Engineer: What surface does the binder cover on this target, a stress-response A/B barrel domain-containing protein from Verrucomicrobiota?

Analyst: Mainly a helical stretch mixing hydrophobic and charged side chains, plus neighbouring strands and a loop. All structures and binding effects here are computed, not measured.

Engineer: The target sequence is: MMHLASLTRKLMFLPNACTNTIALRIVTAMFSHVVIFWTQTDVPNATEQLLAGAEKYLKPCPGVLHYHCGRMADSHRDVVDQSYQVALNLVFEDRAAQDDYQTHPLHVEFVEKIFKTCCERVVVYDFEN

The starting antibody Fv is: VH: EVHLQQSGPELVKPGASVKMSCKTSGYTSTEYSMHWMKQSHGKSLEWIGGIDSVFGIITYNQKFKVRATLTVGRSSSTAYMDLRSLTSEDSAVYYCVRRPLLYNSPDEVWGAGTTVTVSS VL: DIVLTQSPGSLTVSLGQRATISCRASESVIFDGLRFMHWYQQKPGQSPKLLIYRASNLAFGIPARFNGSGSGTDFALTINPVEADDVATYFCQQDLFSKITFGGGTKLEIK

Structure prediction before any mutation:
């Protein structure tokens, strides 16, 4: 019963639809930075260390709006790639925020301490609204 | 100031082994990698392998993997490289290199090198 | 292994002129905005000395007349102006994935 009143209140606080520019600004621009990691077979527990390193160094980086880092899911459709070990998804407000992330000391520490030792291959997929 | 003291020159016959040392002295960071580099006379440098302090993992250049062994003596702050089955092509200067794993300016330190001469 | 090809093999310049040394990698040495290309100076009888790290950052105590540039597979070291103290051999070096390789070197001389 009270669901409708709550939804209506949220819709009433949105800008008027006649001002499409304002409505587009309420829908935040986003920049997603997806990294797929293949771990080195010679490094014991490389997957676990990569996950822990991302949590320690990347999650607290300024400008990260959303953080998800995980193991490859057990998923077996023909289009699903099962060759990697770890995936990272970071969401930023815009490209400039992601650019600042690239030079941030925590990101550099992750790369120097974790990535170079744990990984043998990497692919990056960036996408934006 | 960090200093790397390498062991003295080695003159050996083909087929022999050598074990070189690299002792760290002075203030050091706790997160670093230690590397060994080969330089034949008049040539460029060739990476042999390294040890990092974060994982304790030893990595080797595949060219040297069968003949080289890297170790550390933690209590003595000394890194070692044992190179086996030497040939004349192993005559070179061997450097140890300490690289701090920091985001800002590297305080990378090189030893003065150990000269190995392999002669019949 | 990532092969680094330096050119030229040797270079002779006049004092006060610009010297440019190229290094081309067999594959990209970039990850996530970081460029894993470094430059070293080596004088006869000495250990190599780091000049430039991560493509364009001056190492401690290196004068601003040394400049590093490039991205992807193509990198350069520029010395401007060249001084007498710069007579040395210069190497590029990459460490993507901690597997280290060096270029063949460029010998700089002053006429």
């Amino acid at each position: 019963m009270m669901h409708l009143a709550s939804l209506t209140r949220k819709l009433m606080f949105l800008p008027n639809a006649c001002t499409n520019t304002i409505a587009l600004r309420i829908v935040t621009a986003m920049f997603s930075h997806v990294v797929i990691f293949w771990t080195q077979t010679d490094v014991p527990n490389a997957t676990e260390q990569l996950l822990a390193g991302a949590e320690k160094y990347l999650k607290p980086c300024p400008g990260v709006l959303h953080y998800h880092c995980g193991r490859m899911a057990d998923s077996h459709r023909d289009v699903v790639d099962q060759s990697y070990q770890v995936a990272l998804n970071l969401v930023f407000e815009d490209r400039a925020a992601q650019d600042d992330y690239q030079t941030h000391p925590l990101h550099v520490e992750f790369v120097e301490k974790i990535f170079k030792t744990c990984c043998e291959r990497v692919v990056v997929y960036d996408f934006e609204n | 100031e960090v200093h790397l003291q390498q062991s003295g020159p080695e003159l050996v016959k083909p087929g022999a082994s050598v074990k070189m040392s690299c002792k760290t002295s002075g203030y050091t960071s706790t997160e670093y990698s230690m590397h060994w580099m080969k330089q034949s006379h008049g040539k460029s440098l060739e990476w042999i392998g390294g040890i990092d302090s974060v994982f304790g993992i030893i990595t080797y250049n595949q060219k040297f993997k069968v003949r080289a062994t890297l170790t550390v003596g933690r209590s003595s702050s000394t890194a070692y490289m044992d190179l086996r089955s030497l040939t004349s092509e192993d005559s070179a200067v061997y450097y140890c290199v300490r690289r701090p794993l920091l985001y800002n300016s590297p305080d990378e330190v090189w030893g003065a090198g150990t000269t190995v001469t392999v002669s019949s | 292994d990532i092969v680094l090809t330096q050119s030229p093999g040797s270079l002779t310049v006049s004092l006060g002129q610009r010297a440019t040394i190229s290094c081309r990698a067999s594959e990209s040495v970039i990850f996530d905005g970081l460029r894993f290309m470094h430059w070293y100076q080596q004088k006869p009888g000495q250990s190599p000395k780091l000049l430039i790290y991560r493509a364009s950052n001056l190492a401690f105590g290196i004068p601003a007349r040394f400049n590093g540039s490039g991205s992807g597979t193509d990198f350069a070291l520029t010395i401007n102006p060249v001084e007498a103290d710069d007579v040395a051999t210069y190497f590029c070096q990459q460490d993507l994935f901690s597997k280290i390789t060096f270029g063949g070197g460029t010998k700089l001389e002053i006429k």

Analyst: Numbering runs sequentially along each chain, not by an antibody scheme. Binder residues are marked heavy or light; unmarked ones are the target's.

Engineer: What does heavy Y103H, in CDR-H3, do?

Analyst: It is predicted to be neutral. The tyrosine lies against P105, V108 and E109, whereas the histidine hydrogen-bonds to E112, perhaps an even trade of packing for a polar contact.

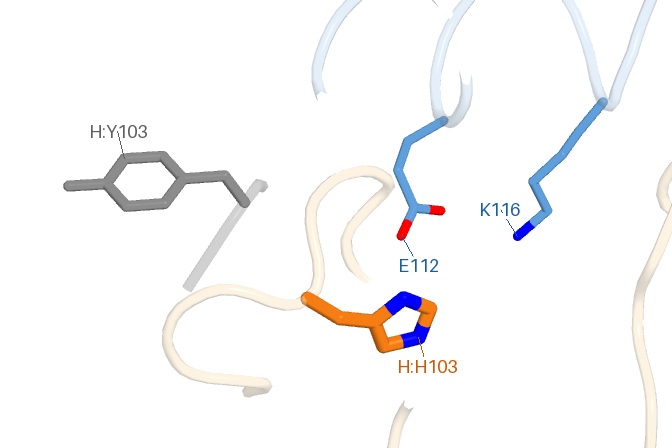
Heavy Y103H near target E112 and K116, the old binder overlaid on the new pose, with the old side chain gray, the new orange and target residues blue. In every panel, a dashed line is a polar contact in that particular model; the text goes by what most predictions agree on, which may be fewer bonds.

Engineer: And heavy E31S + light I30T + light D32E + light F36L, in CDR-H1 and CDR-L1?

Analyst: The set comes out neutral in the prediction. Heavy S31 gives up a salt bridge to K113, and light L36 keeps K116 but loses V111. Light E32 preserves the hydrogen bonds to H33 and H107 and also reaches Q102, possibly compensating. Light 30 makes no lasting contact either way.

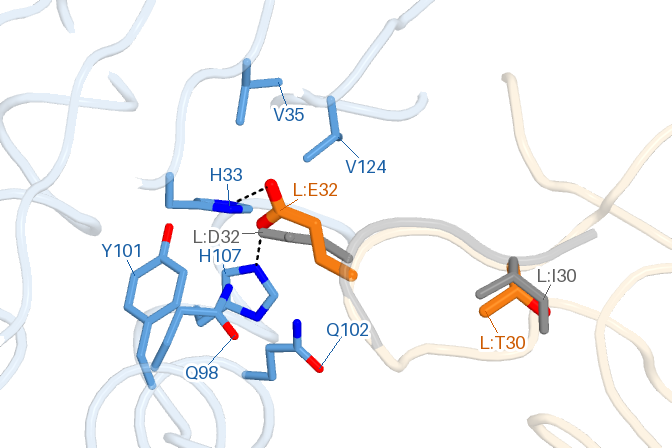
Light D32E and light I30T with target H33, Q102 and H107.

Engineer: What about heavy F55L, in CDR-H2?

Analyst: This mutation is predicted to be beneficial, and its variant becomes the incumbent. Leucine retains Q49, I114 and T117, dropping C118. Heavy V54 now meets K113 and heavy I57 meets T117, so the smaller hydrophobic side chain may let the loop settle against the helix.

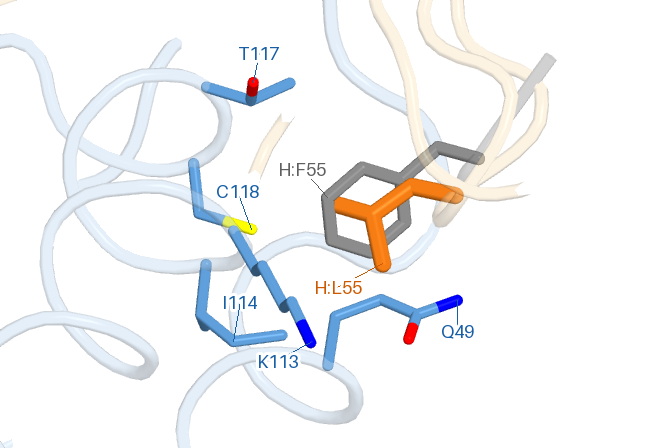
Heavy F55L among target Q49, I114, T117 and C118.

Engineer: How does light L34M fare in CDR-L1?

Analyst: The predicted effect is neutral. Both side chains rest on V108 and V111, and these valines appear to accept either greasy partner.

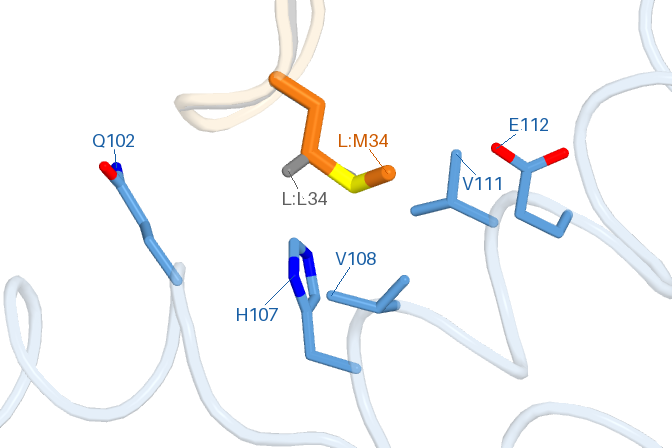
Light L34M beside target V108 and V111.

Engineer: Take heavy Y103R + light I30D + light D32G + light F36D.

Analyst: That combination is predicted to be strongly deleterious, and the binder sits differently. Heavy R103 contacts K116 and T117 instead of P105 and V108. Light G32 loses the bonds to both histidines, light D36 leaves V111 and K116, and light 30 stays unengaged. Removing polar and hydrophobic anchors together may explain the shift.

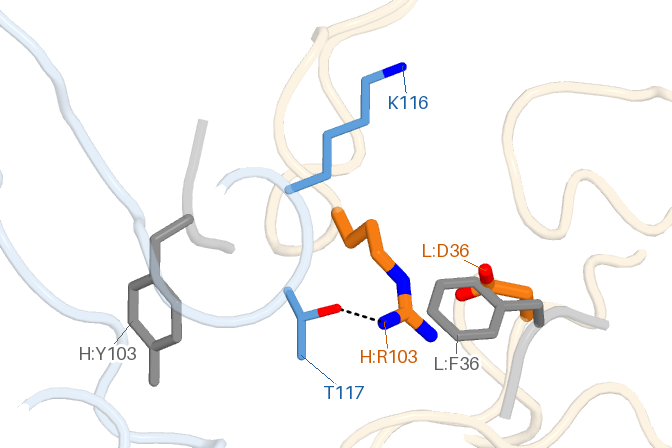
Heavy Y103R and light F36D with target K116 and T117, the old binder overlaid on the new pose.

Engineer: And heavy Y103T + light L96F, the latter in CDR-L3?

Analyst: Neutral, by prediction. Threonine still covers P105 and V108 and adds E109, so a ring seems unnecessary there. Light 96 goes from grazing F115 and K116 to leaning on F115, without evident profit.

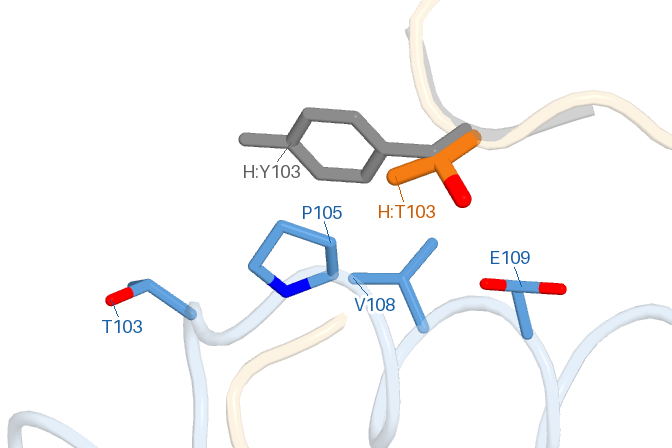
Heavy Y103T beside target P105, V108 and E109.

Engineer: What happens with light F36V + light F97W?

Analyst: The pair is predicted to be severely deleterious. Light V36 loses V111. In CDR-L3, light W97 keeps the phenylalanine's contacts with Q40, F115, C119, E120 and R121 and adds V122, but light R54 loses its salt bridge to E112. The bigger ring may displace its neighbours, though neither mutation is isolated.

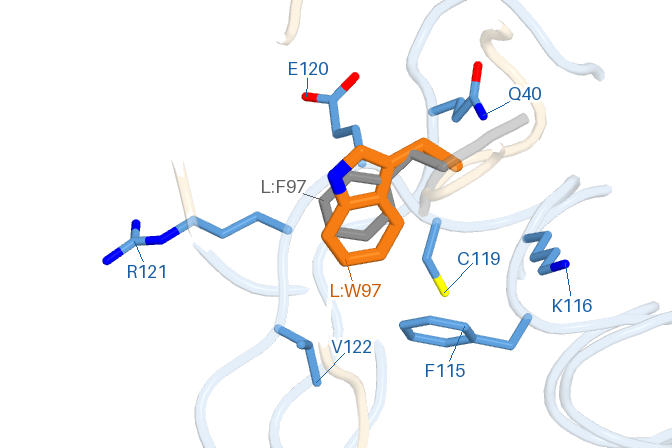
Light F97W with target F115 and C119 through V122.

Engineer: And light F97I alone?

Analyst: It is predicted to be deleterious. Isoleucine holds F115 and E120 but loses C119, R121 and the backbone hydrogen bond to Q40. A branched chain probably cannot span this patch as a flat ring does.

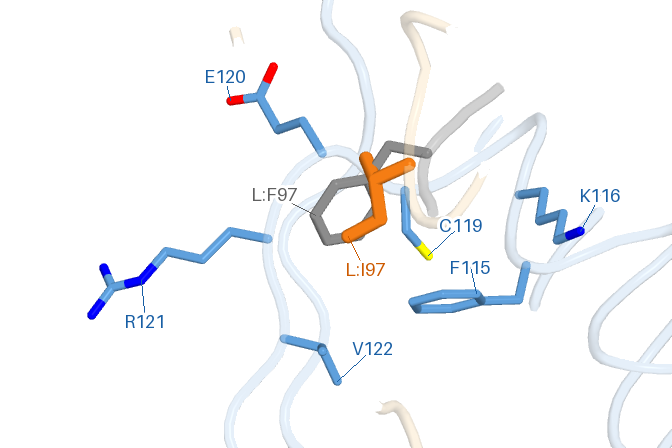
Light F97I with target F115, C119, E120 and R121.

Engineer: Consider heavy D52H + light D32L + light L96Q + light F97Y.

Analyst: The prediction is strongly deleterious. In CDR-H2, heavy H52 touches T117 without the aspartate's hydrogen bond. Light L32 reaches V35 and V111 and keeps a backbone bond to H107, but loses H33. Light Q96 remains marginal, and light Y97 keeps the ring's packing without the Q40 bond. The lost polar contacts could contribute, but blame cannot be divided.

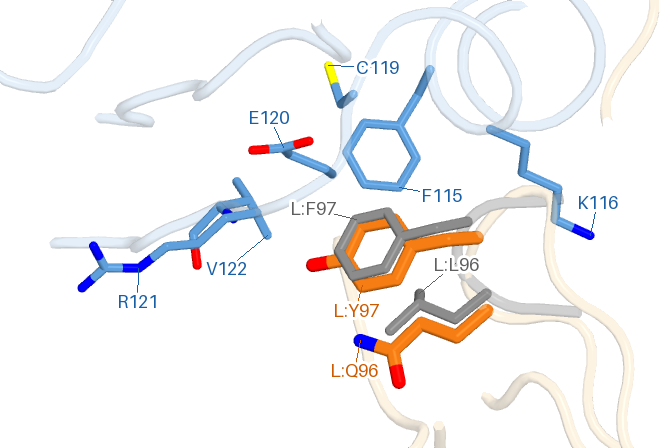
Light F97Y and light L96Q near target F115, K116 and R121.

Engineer: What about heavy L55V + light D32L + light F97D + light S98A?

Analyst: These are predicted to be highly deleterious, and no reliable complex emerges, so new contacts are unknown. The changes shorten the side chain on I114, remove the histidines' polar partner, put charge where a ring met F115, and delete a hydroxyl at light 98, which bonded to K116's backbone. Any could matter.

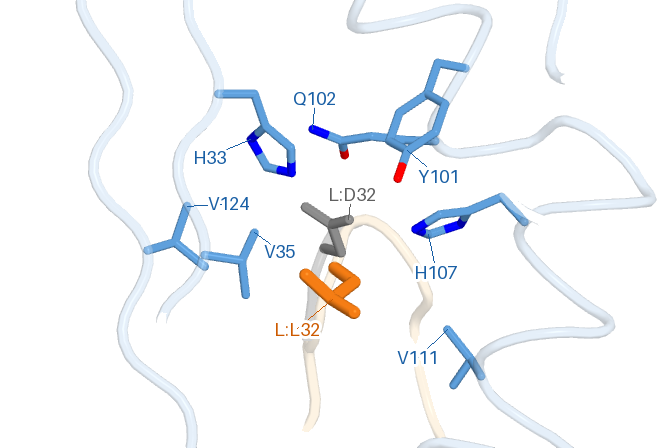
Light D32L with target H33, V35 and H107, in an uncertain pose.

Engineer: And heavy L101F + heavy Y103R, both in CDR-H3?

Analyst: Together they are predicted to be neutral. Heavy 101 stays on K113, while the arginine leaves P105 and V108 with no steady replacement. Heavy L102 picks up E109 and E112, perhaps offsetting that.

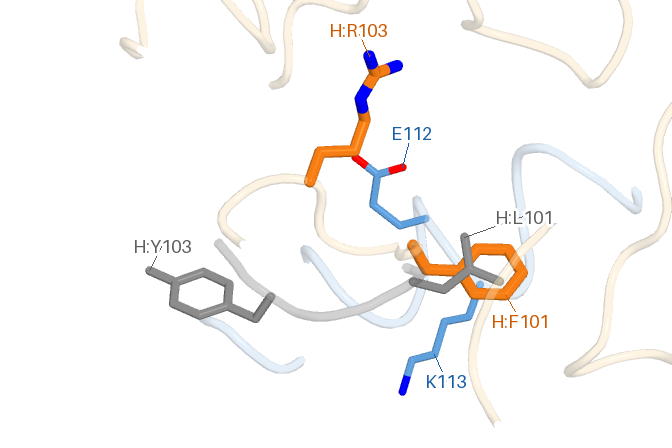
Heavy Y103R and heavy L101F near target E112 and K113, the old binder overlaid on the new pose.

Engineer: How about heavy Y103H + heavy N104T + light R35K + light F36L?

Analyst: This variant is predicted to be beneficial and takes over as incumbent. Heavy H103 keeps P105 and V108 while hydrogen-bonding to E109, and light L36 retains K116 but not V111. Heavy 104 and light 35 have no persistent contacts before or after. The new bond may help, but heavy Y103H alone was neutral in the starting design, so it cannot simply take the credit.

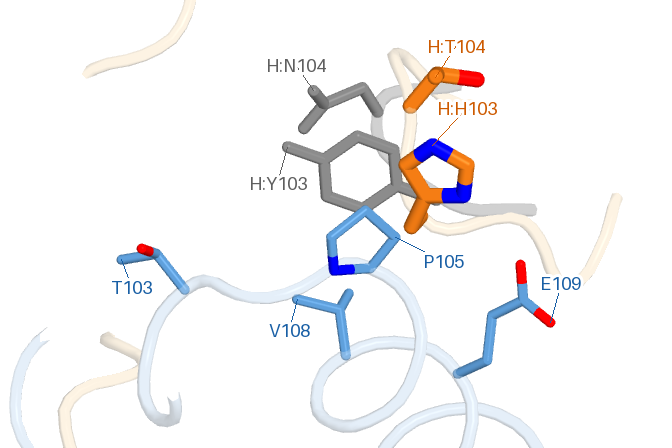
Heavy Y103H and heavy N104T near target P105, V108 and E109.

Engineer: What does heavy D52N + light L34I do?

Analyst: A beneficial effect is predicted, making this the incumbent. Asparagine keeps the T117 hydrogen bond and adds one to K113's backbone, plausibly because its amide can donate where aspartate only accepts. Light I34 covers H107, V108 and V111 as leucine did. Their contributions are not separated.

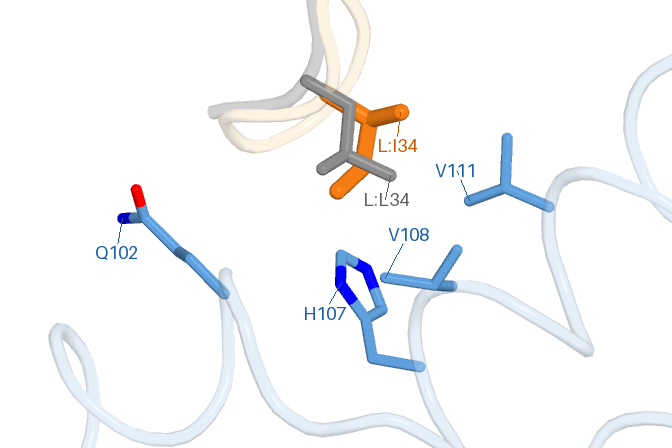
Light L34I against target H107, V108 and V111.

Engineer: And heavy L55Y + light F97Q?

Analyst: They are predicted to be sharply deleterious. Heavy Y55 keeps only Q49, abandoning I114 and T117. Light Q97 bonds to E120's backbone but loses F115, C119 and R121. Shedding hydrophobic packing at both sites likely outweighs that bond.

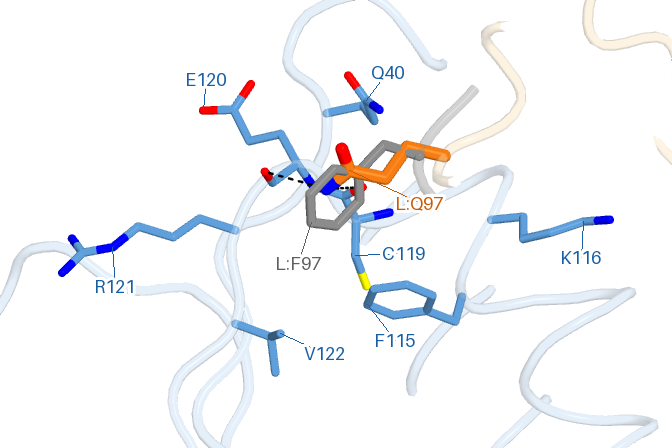
Light F97Q near target F115, E120 and R121.

Engineer: What about light F31W, in CDR-L1?

Analyst: It is predicted to be strongly deleterious. Tryptophan keeps V35, V111, F115 and V122 and adds F37, H107 and F110. Those contacts do not explain the drop; crowding is one possibility.

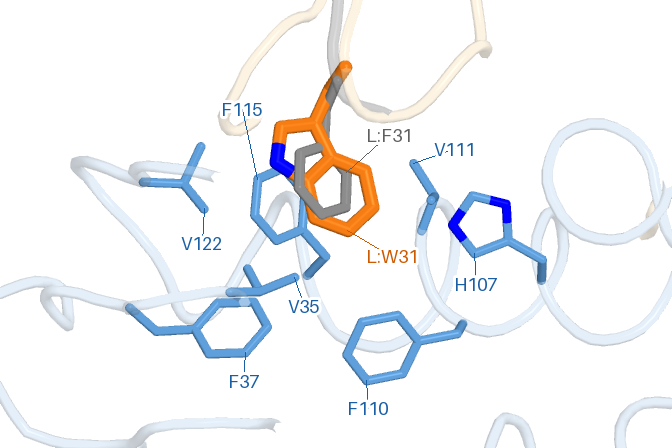
Light F31W among target V35, F37, V111, F115 and V122.

Engineer: Which design is best overall?

Analyst: The one carrying heavy D52N + F55L + Y103H + N104T and light L34I + R35K + F36L. It is predicted to be far better than the start, with a confidently modelled interface.

Its sequence is: VH: EVHLQQSGPELVKPGASVKMSCKTSGYTSTEYSMHWMKQSHGKSLEWIGGINSVLGIITYNQKFKVRATLTVGRSSSTAYMDLRSLTSEDSAVYYCVRRPLLHTSPDEVWGAGTTVTVSS VL: DIVLTQSPGSLTVSLGQRATISCRASESVIFDGIKLMHWYQQKPGQSPKLLIYRASNLAFGIPARFNGSGSGTDFALTINPVEADDVATYFCQQDLFSKITFGGGTKLEIK

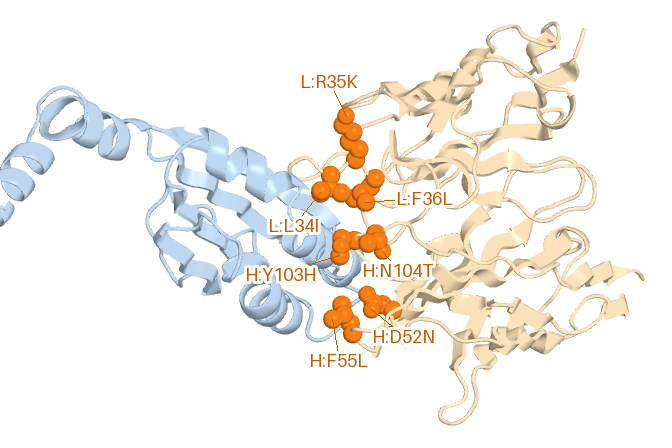
The final complex, target pale blue and binder pale orange, with side chains that differ from the start as orange spheres.

Engineer: So what does this target want?

Analyst: The predictions favor phenylalanine at light 31 and light 97, on either side of F115, with aliphatic side chains at light 34 on the valines and heavy 55 on I114, where leucine does best. Around these they favor an acid at light 32 for H33 and H107, and a hydrogen-bonding residue at heavy 52 for T117. The best model also pairs heavy E31 with K113, heavy K65 with D42, light R54 with E112 and light D95 with K116. Heavy 103 is comparatively tolerant. The predictions argue against tryptophan at light 31, isoleucine at light 97 and, from combinations only, other replacements at light 97 or losing the acid at light 32.